Biochemist: The target is a DUF1033 family protein from Bacilli, with this sequence: MYEVIYMKADFEPWWMFEGWEEEVLSRQTFFDECHAMNFLEETLSNLRVKYKNESVKKNCFFAFWSENEKLSCEACSDDLQIYHGIILLFEGRPYSKWK

The binder is a nanobody, which starts as: DVQLVESGGGLVQPGGSLRLSCAYSGSISGFDSVDWYRQAPGKERELVAGIRTEIFQAADSTNYADSVKGRFTISRDSAKNTVYLQMNSLKPEDTAVYYCNARLIFRRRGYSYWGQGTQVTVSS

Computed backbone of the complex, before any changes:
């Protein structure tokens, strides 16, 4: 089972800090790899139109952001950068084509 | 330190048109939704139109109150951090103060920001 995960957090999705699952806002599930990949590519295309910055790790973690999209943090000295994260999962774990 | 500023209000004759702008500035430019509300004297504030960011599709979704469908159009220019409300075929009952409300969810918390409003008056 494949999943395309959308999350919004103050860290990129590849860190997978403890509790990261609580930052998930949406998910789409697929049984077929081709459908999952097509959906992922369409989702990434749409996000590239909306956000200027993108970073990718391991071809399954995607971070999108705008530099002025930040939240004030009462306990911090700096503003928190908001990241729009996309994760491709297979069987509940980060997708790997060659593992 | 998020600010929302409405503009474009004024006096217009019935059947006329106005275009309202909601410009947002500060530390956030990626709201989940921006809505227009209006409040006439002695009435409750009511939702007029809304635009919601969609992640899994290219087009943002929009919604309208029944009383304005076909006459009003909400749109967004993300490069200018501005949401517009194009108001056509204006009627005296559209007279109100119009407010924009921008909202986002972050870290399971909801954030909501309001502008100060812009007056729209439709009168002969």
């Amino acid at each position: 089972m494949y999943e395309v995960i959308y999350m919004k957090a103050d860290f990129e999705p590849w860190w997978m800090f403890e509790g990261w699952e609580e930052e998930v806002l949406s998910r789409q599930t697929f049984f077929d790899e081709c459908h999952a990949m097509n959906f992922l590519e369409e989702t990434l295309s749409n996000l590239r139109v909306k956000y200027k910055n993108e970073s990718v790790k391991k071809n399954c973690f995607f971070a999108f952001w705008s530099e002025n999209e930040k939240l004030s943090c009462e306990a911090c000295s700096d503003d928190l950068q908001i990241y729009h994260g996309i994760i491709l999962l297979f069987e509940g774990r980060p997708y790997s084509k060659w593992k | 330190d998020v600010q929302l500023v409405e503009s474009g209000g004024g006096l217009v004759q019935p059947g006329g048109s106005l275009r309202l702008s909601c410009a947002y500035s500060g530390s956030i430019s990626g709201f989940d939704s921006v809505d227009w509300y209006r409040q006439a004297p002695g009435k409750e504030r009511e939702l007029v139109a809304g635009i919601r960011t969609e992640i899994f599709q290219a087009a943002d979704s929009t919604n309208y109150a029944d009383s304005v469908k076909g006459r009003f159009t909400i749109s967004r220019d993300s490069a200018k951090n501005t949401v517009y409300l194009q108001m056509n075929s204006l009627k005296p009952e559209d007279t109100a103060v119009y407010y924009c409300n921008a909202r986002l969810i972050f870290r399971r918390r909801g954030y909501s920001y309001w502008g100060q409003g812009t007056q729209v008056t439709v009168s002969s």

Where does it sit?

Structural biologist: Across several target strands and the helices and loops beside them. All structures and binding effects here are computed, not measured. Residues are numbered sequentially along each chain, without an antibody scheme.

Biochemist: What does F56W do in the binder's CDR2 loop?

Structural biologist: Phe56 rests against target Tyr6, Ser26, Phe39 and Thr43. The replacement is predicted to improve binding and is kept. Trp56 retains those partners, reaches target Val4, Arg27, Gln28 and Ile86, and hydrogen-bonds to Ser26. Its larger ring probably fills the space between strands and helix better.

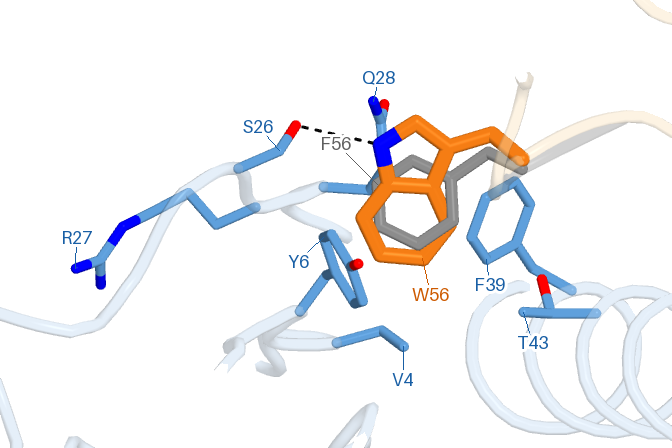
F56W, with the old side chain gray, the new one orange, and target residues including Tyr6, Ser26 and Phe39 blue. The close-ups each come from a single predicted structure, whose polar contacts are dashed; the text goes by what most predictions agree on, which may be fewer bonds.

Biochemist: Each mutant builds on the best design so far, then. What about I55T+W56V+A58S?

Structural biologist: Next to Trp56 in its pocket, Ile55 contacts target Tyr6 and Leu47, while Ala58 grazes target Asn46 and Lys50. This mutant is far less likely to bind, by the model, and has no reliable pose. Shrinking two neighboring hydrophobic side chains may remove an anchor.

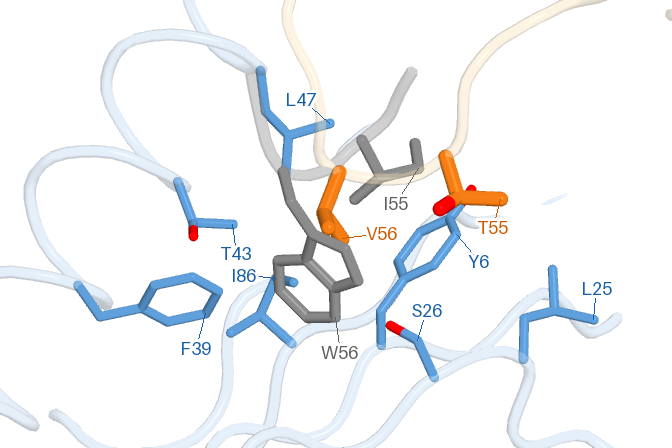
W56V+I55T near target Tyr6, Phe39 and Leu47.

Biochemist: And S27K+V34T+A58P+L104Y?

Structural biologist: In CDR1, Ser27 hydrogen-bonds to the target's Lys70 backbone, and Val34 has no lasting contact. Ala58 is peripheral, and CDR3's Leu104 brushes target Lys8 and Leu71. The modelled interface improves, so all four carry forward. Lys27 forms a salt bridge with target Asp79, Pro58 meets target Asn46, and Tyr104 lies against target Glu69 and Leu71, hydrogen-bonding to the glutamate. Thr34 stays uninvolved. These gains plausibly outweigh contacts lost elsewhere, but no single replacement can be credited.

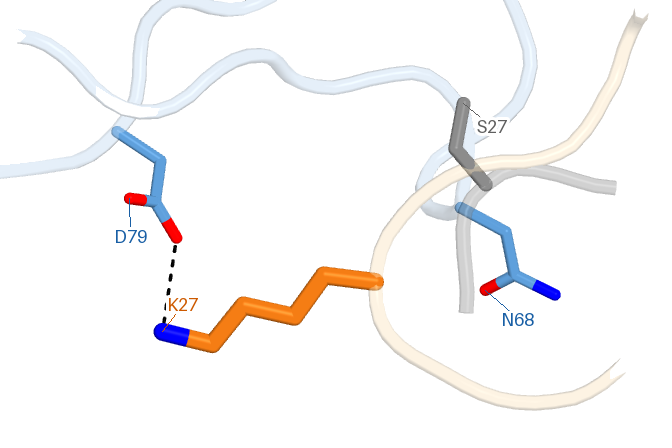
S27K near target Asn68 and Asp79, with the old binder laid onto the new pose.

Biochemist: What happens with K27S+W56F+Y104L?

Structural biologist: That exchanges the residues holding target Asp79, the Phe39 pocket and Glu69 for their originals. The modelled interaction gets much weaker. Ser27 and Leu104 only skim the target, and Phe56 covers less of the pocket, suggesting that the larger trio matters collectively.

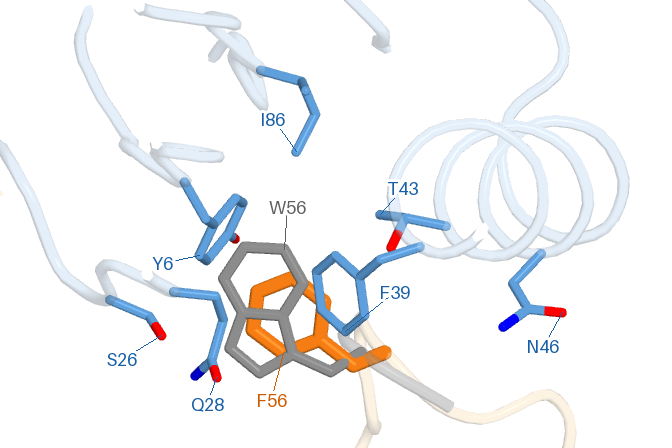
W56F among target Tyr6, Ser26, Phe39 and Thr43.

Biochemist: How does E54D+Y104V+I105T fare?

Structural biologist: Glu54 and Ile105 make backbone hydrogen bonds to target Lys50 and Lys8, respectively, while Tyr104 engages target Glu69 and Leu71. The predicted effect is strongly negative. Both backbone bonds survive, but Val104 hardly reaches the target, and binder Asp60 loses its salt bridge to target Lys50. Losing tyrosine's ring and hydroxyl is a likely contributor.

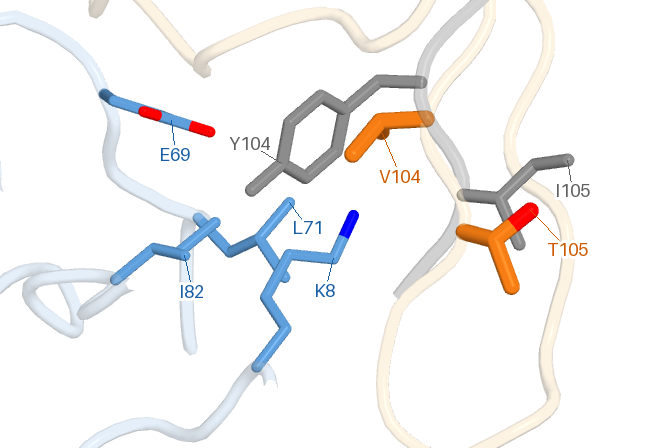
Y104V+I105T beside target Lys8, Glu69 and Leu71.

Biochemist: What of D32S+Y104H+F106K?

Structural biologist: Asp32 pairs with target Lys8, Tyr104 bonds to target Glu69, and Phe106 covers target Lys8, Ala9, Leu71 and Ile82. Binding becomes much less likely, by the model, with no dependable placement. Removing an acid and adding a positive charge near target Lys8 could be unfavorable, especially at a hydrophobic contact.

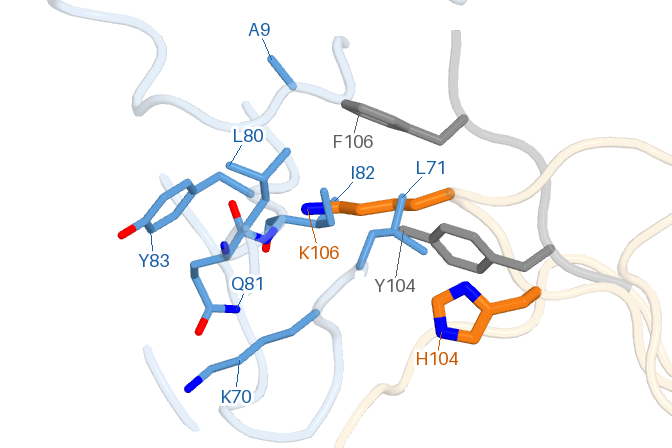
F106K+Y104H laid onto the earlier design's pose, near target Ala9, Leu71 and Ile82.

Biochemist: And K27S+W56F+Q57R+Y104L?

Structural biologist: The partners of target Asp79, the pocket and Glu69 change again, along with Gln57, which lightly touches target Asn46 and Lys50. The modelled interface deteriorates sharply. Arg57 is just as loosely engaged, and the bonds to Asp79 and Glu69 disappear. Binder Arg108 gains a salt bridge to target Glu22, apparently too little to offset the three reversions.

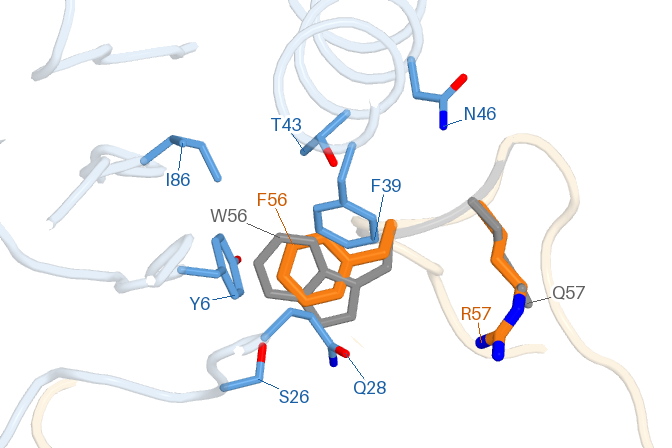
W56F+Q57R with target Tyr6, Phe39 and Asn46.

Biochemist: What does K27S+G30N+W56F+F106G give?

Structural biologist: Lys27 pairs with target Asp79, Gly30 grazes target Glu69, and Trp56 and Phe106 occupy separate hydrophobic patches. The combination is predicted to impair binding severely. Its pose is too uncertain for reading contacts, though trimming side chains in all three loops may leave too little support.

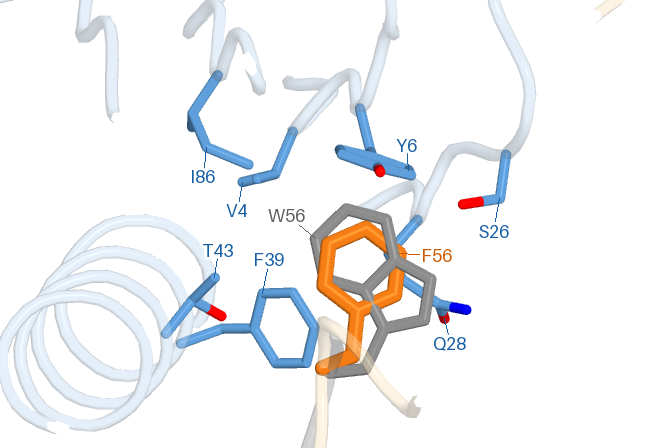
W56F near target Val4, Tyr6, Phe39 and Ile86.

Biochemist: How about G30R+P58Q+F106I?

Structural biologist: Gly30 lies near target Glu69, Pro58 against target Asn46, and Phe106 on the patch around target Ile82. The predicted effect is negative. Gln58 and Ile106 keep their predecessors' partners, and Arg30 adds contacts with target Lys50, Tyr51 and Ser66, while binder Tyr104 leaves target Leu71. The contacts don't clearly explain the decline.

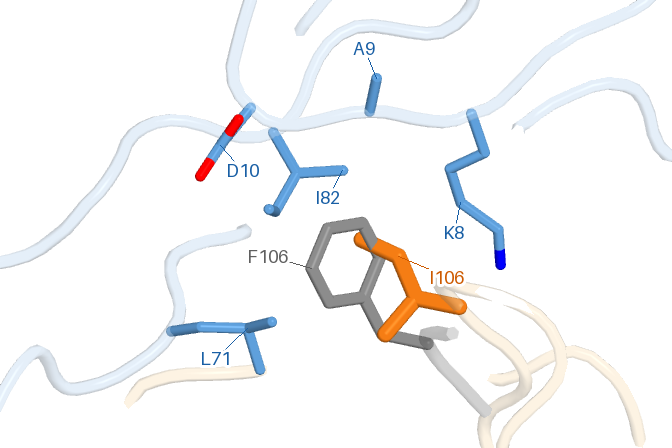
F106I against target Lys8, Ala9, Leu71 and Ile82.

Biochemist: And G30R+E54M+I55Y?

Structural biologist: Besides the barely engaged Gly30, this changes Glu54, backbone-bonded to target Lys50, and Ile55, seated on target Tyr6 and Leu47. The modelled interaction gets weaker. Arg30 again finds partners and Met54 keeps the bond, but Tyr55 trades Leu47 for target Tyr51 and His84. Binder Trp56 loses part of its pocket, including the bond to target Ser26, perhaps displaced by its bulkier neighbor.

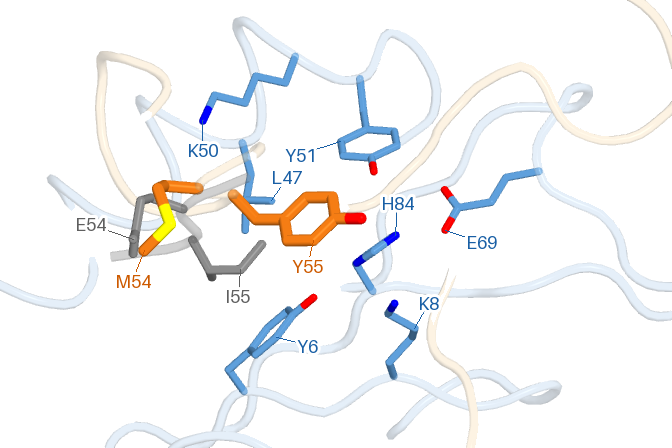
I55Y+E54M among target Tyr6, Leu47, Lys50, Tyr51 and His84.

Biochemist: What comes of G30N+T53I+Q57R?

Structural biologist: Gly30 brushes target Glu69, Gln57 brushes target Asn46 and Lys50, and Thr53 has no steady partner. By the model, this mutant is more likely to bind, and it becomes the best design so far. Asn30 hydrogen-bonds to target Ser66 and leans on Glu69, Arg57 makes a backbone bond to target Lys50, and Ile53 makes only glancing contact. The gain may come from adding polar contacts while leaving the anchors undisturbed.

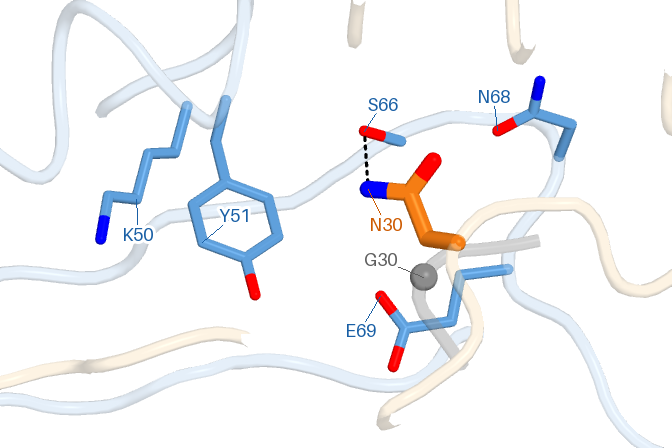
G30N beside target Ser66, Asn68 and Glu69.

Biochemist: In CDR3, what about I105Y+F106V+R108G?

Structural biologist: Ile105 has its backbone bond to target Lys8, Phe106 covers the patch at target Ile82, and Arg108 has no stable contact. Predicted binding is about unchanged, so the mutant is set aside. Tyr105 reaches target Leu25 and Val106 holds most of the patch, but binder Ile28 and Tyr104 leave target Leu71, and binder Asp60 loses its salt bridge. Gains and losses may cancel.

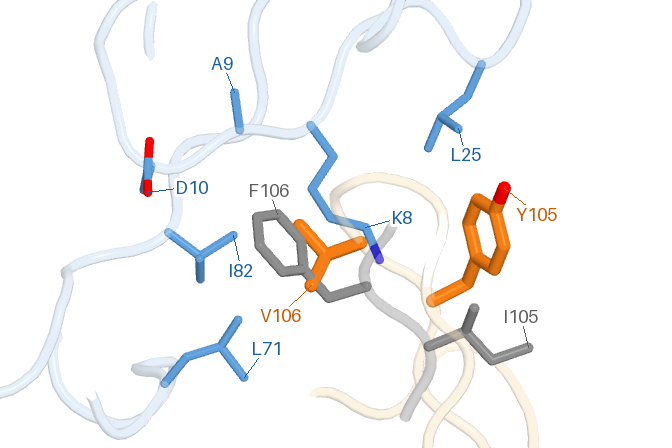
F106V+I105Y near target Lys8, Leu25, Leu71 and Ile82.

Biochemist: And I55L+Y104F+F106Y?

Structural biologist: Ile55 touches target Tyr6 and Leu47, while Tyr104 and Phe106 share target Lys8 and Leu71, with Tyr104 also bonded to target Glu69. The predicted effect is large and negative, and no trustworthy pose emerges. These conservative replacements alter branching, remove a bonding hydroxyl and add one at a hydrophobic patch. Any of those might be responsible.

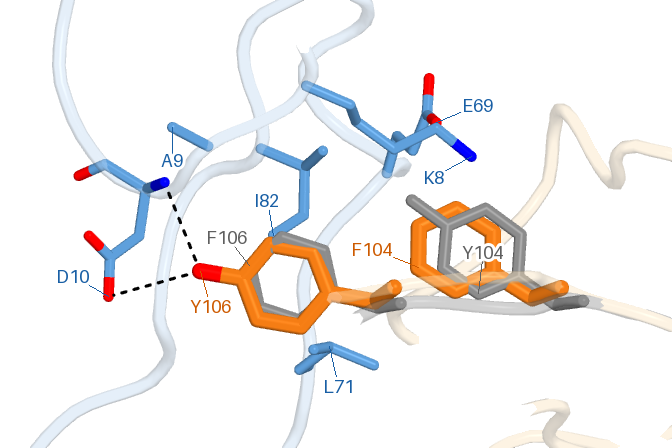
F106Y+Y104F with target Lys8, Glu69, Leu71 and Ile82.

Biochemist: What does S29T do alone?

Structural biologist: Ser29 pairs backbone to backbone with target Asn68. The modelled interaction stays much the same, and serine remains. Thr29 adds packing and another hydrogen bond to Asn68, seemingly worth little by themselves.

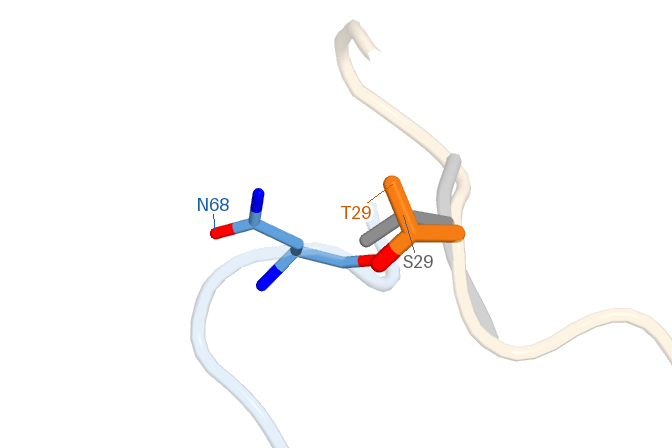
S29T next to target Asn68.

Biochemist: How does G26L+S29V+I55P+Y111R turn out?

Structural biologist: Gly26 grazes target Asn68 and Ser29 bonds to it. Ile55 sits on target Tyr6 and Leu47, and CDR3's Tyr111 on target Leu71. The modelled interface deteriorates greatly. Leu26, Val29 and Arg111 make little or no contact, Pro55 shifts from Leu47 to target Tyr51, and binder Trp56 loses its bond to target Ser26. Proline may distort CDR2 while the other loops loosen.

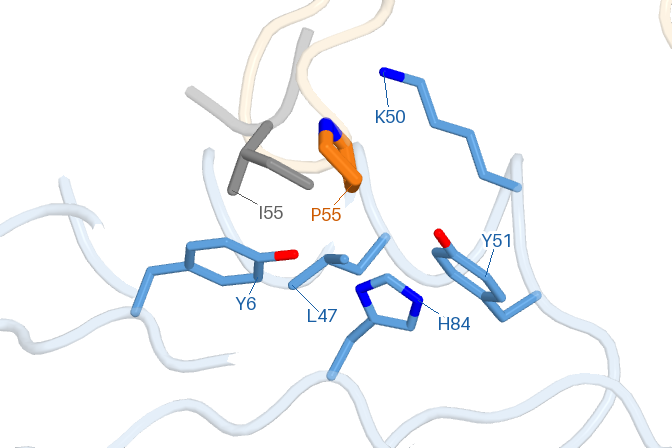
I55P among target Tyr6, Leu47, Lys50 and Tyr51.

Biochemist: And I105Y by itself?

Structural biologist: Ile105 contributes its backbone bond to target Lys8. The mutant is about equally likely to bind, by the model, and isn't adopted. Tyr105 makes only that same bond, which presumably depends little on the side chain.

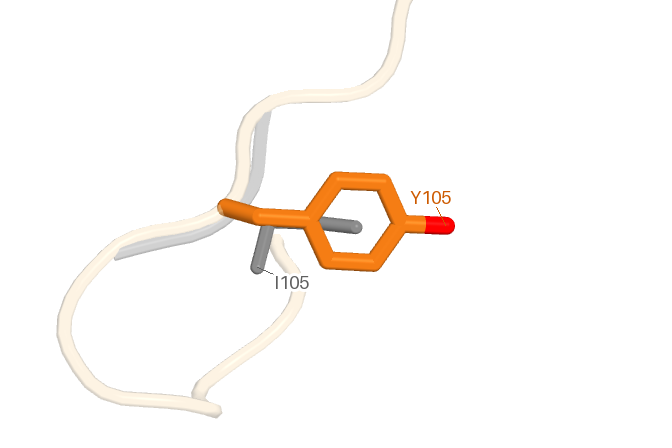
I105Y, with no target residue close enough to be drawn.

Biochemist: What about S29T+I105Y+F106V?

Structural biologist: Ser29 and Ile105 make backbone bonds to target Asn68 and Lys8, and Phe106 covers target Lys8, Ala9, Leu71 and Ile82. The modelled interaction gets stronger, and all three are kept. Thr29 adds a bond to Asn68, Tyr105 reaches target Leu25, and Val106 holds its patch except Ala9. Binder Arg108 now forms salt bridges with target Glu22 and Glu23, although binder Asp60's bridge and some packing on Leu71 go. The related mutant with Gly108 cannot make those new bridges, which might explain the difference, but it also lacks Thr29.

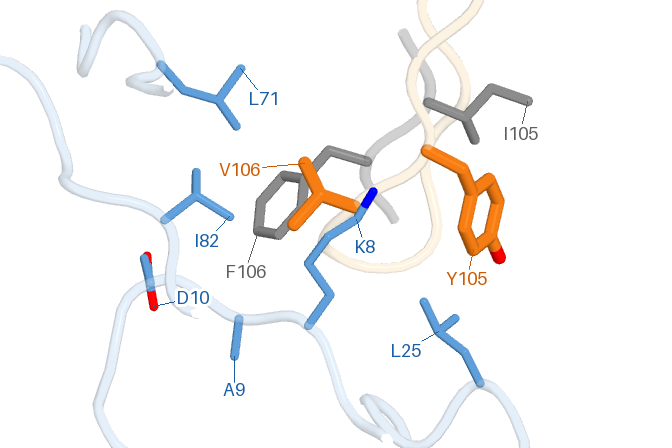
F106V+I105Y beside target Lys8, Ala9, Leu25 and Ile82.

Biochemist: What is the effect of I55D?

Structural biologist: Ile55 still nestles against target Tyr6 and Leu47. Aspartate is predicted to impair binding greatly. It abandons both for target Lys50 and Tyr51, and CDR1 loses backbone bonds to target Asn68, Glu69 and Lys70. A new salt bridge to Lys50 apparently cannot substitute for hydrophobic packing that helps position the binder.

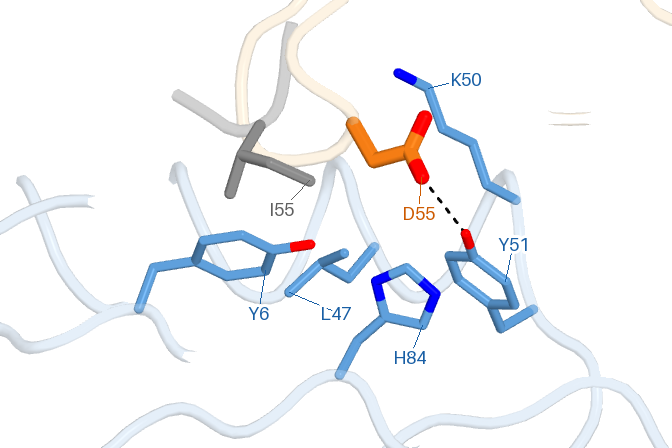
I55D near target Tyr6, Leu47, Lys50 and Tyr51.

Biochemist: And P58N?

Structural biologist: Pro58 rests on target Asn46. Here the predicted effect is negative. Asn58 touches the same residue, so the contacts offer no explanation, though proline's rigidity may help shape the loop.

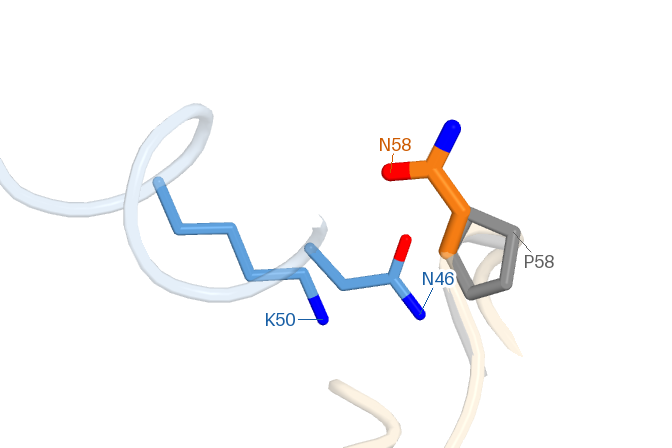
P58N beside target Asn46 and Lys50.

Biochemist: Which design is best overall?

Structural biologist: The one carrying S27K+S29T+G30N+V34T+T53I+F56W+Q57R+A58P+L104Y+I105Y+F106V. By the model, it is far more likely to bind than the start, and its interface is confidently predicted. Its sequence is: DVQLVESGGGLVQPGGSLRLSCAYSGKITNFDSTDWYRQAPGKERELVAGIRIEIWRPADSTNYADSVKGRFTISRDSAKNTVYLQMNSLKPEDTAVYYCNARYYVRRRGYSYWGQGTQVTVSS

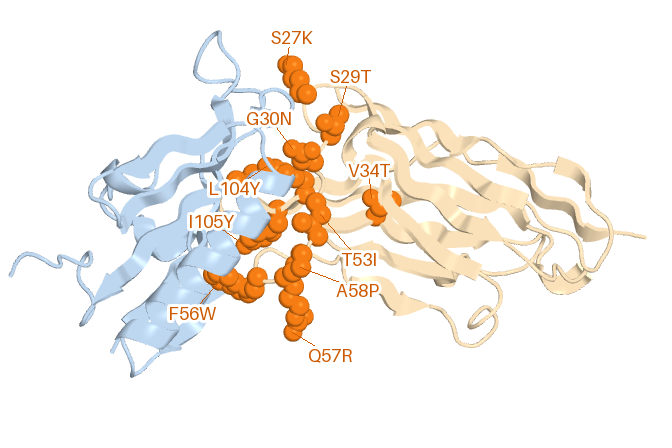
The whole final complex, with the target pale blue, the binder pale orange, and side chains that differ from the start as orange spheres.

Biochemist: So what does this target want from a binder?

Structural biologist: The predictions favor a hydrophobic anchor in CDR2: tryptophan at 56 in the pocket around target Tyr6 and Phe39, isoleucine at 55 against target Leu47, and proline at 58. Single replacements support each of these.

The other preferences are less certain because they rest on combinations. In CDR1, the predictions favor backbone pairing with target Asn68 through Lys70, a positive residue at 27 for target Asp79, a small polar one at 30 for target Ser66, and an acid at 32 for target Lys8. In CDR3, they favor tyrosine at 104 for target Glu69, a hydrophobic residue at 106 for target Leu71 and Ile82, and arginines at 107 and 108 for target Asp10, Glu22 and Glu23. Binder Thr29 and Tyr105 change little singly, but are favored together with Val106.

They argue against putting an acid at 55, shrinking Trp56 or stripping contacts from several loops at once. Every mutant replacing Ile55 or Tyr104 is predicted to bind less well, and added contacts are no assurance of stronger predicted binding when the existing anchors slip.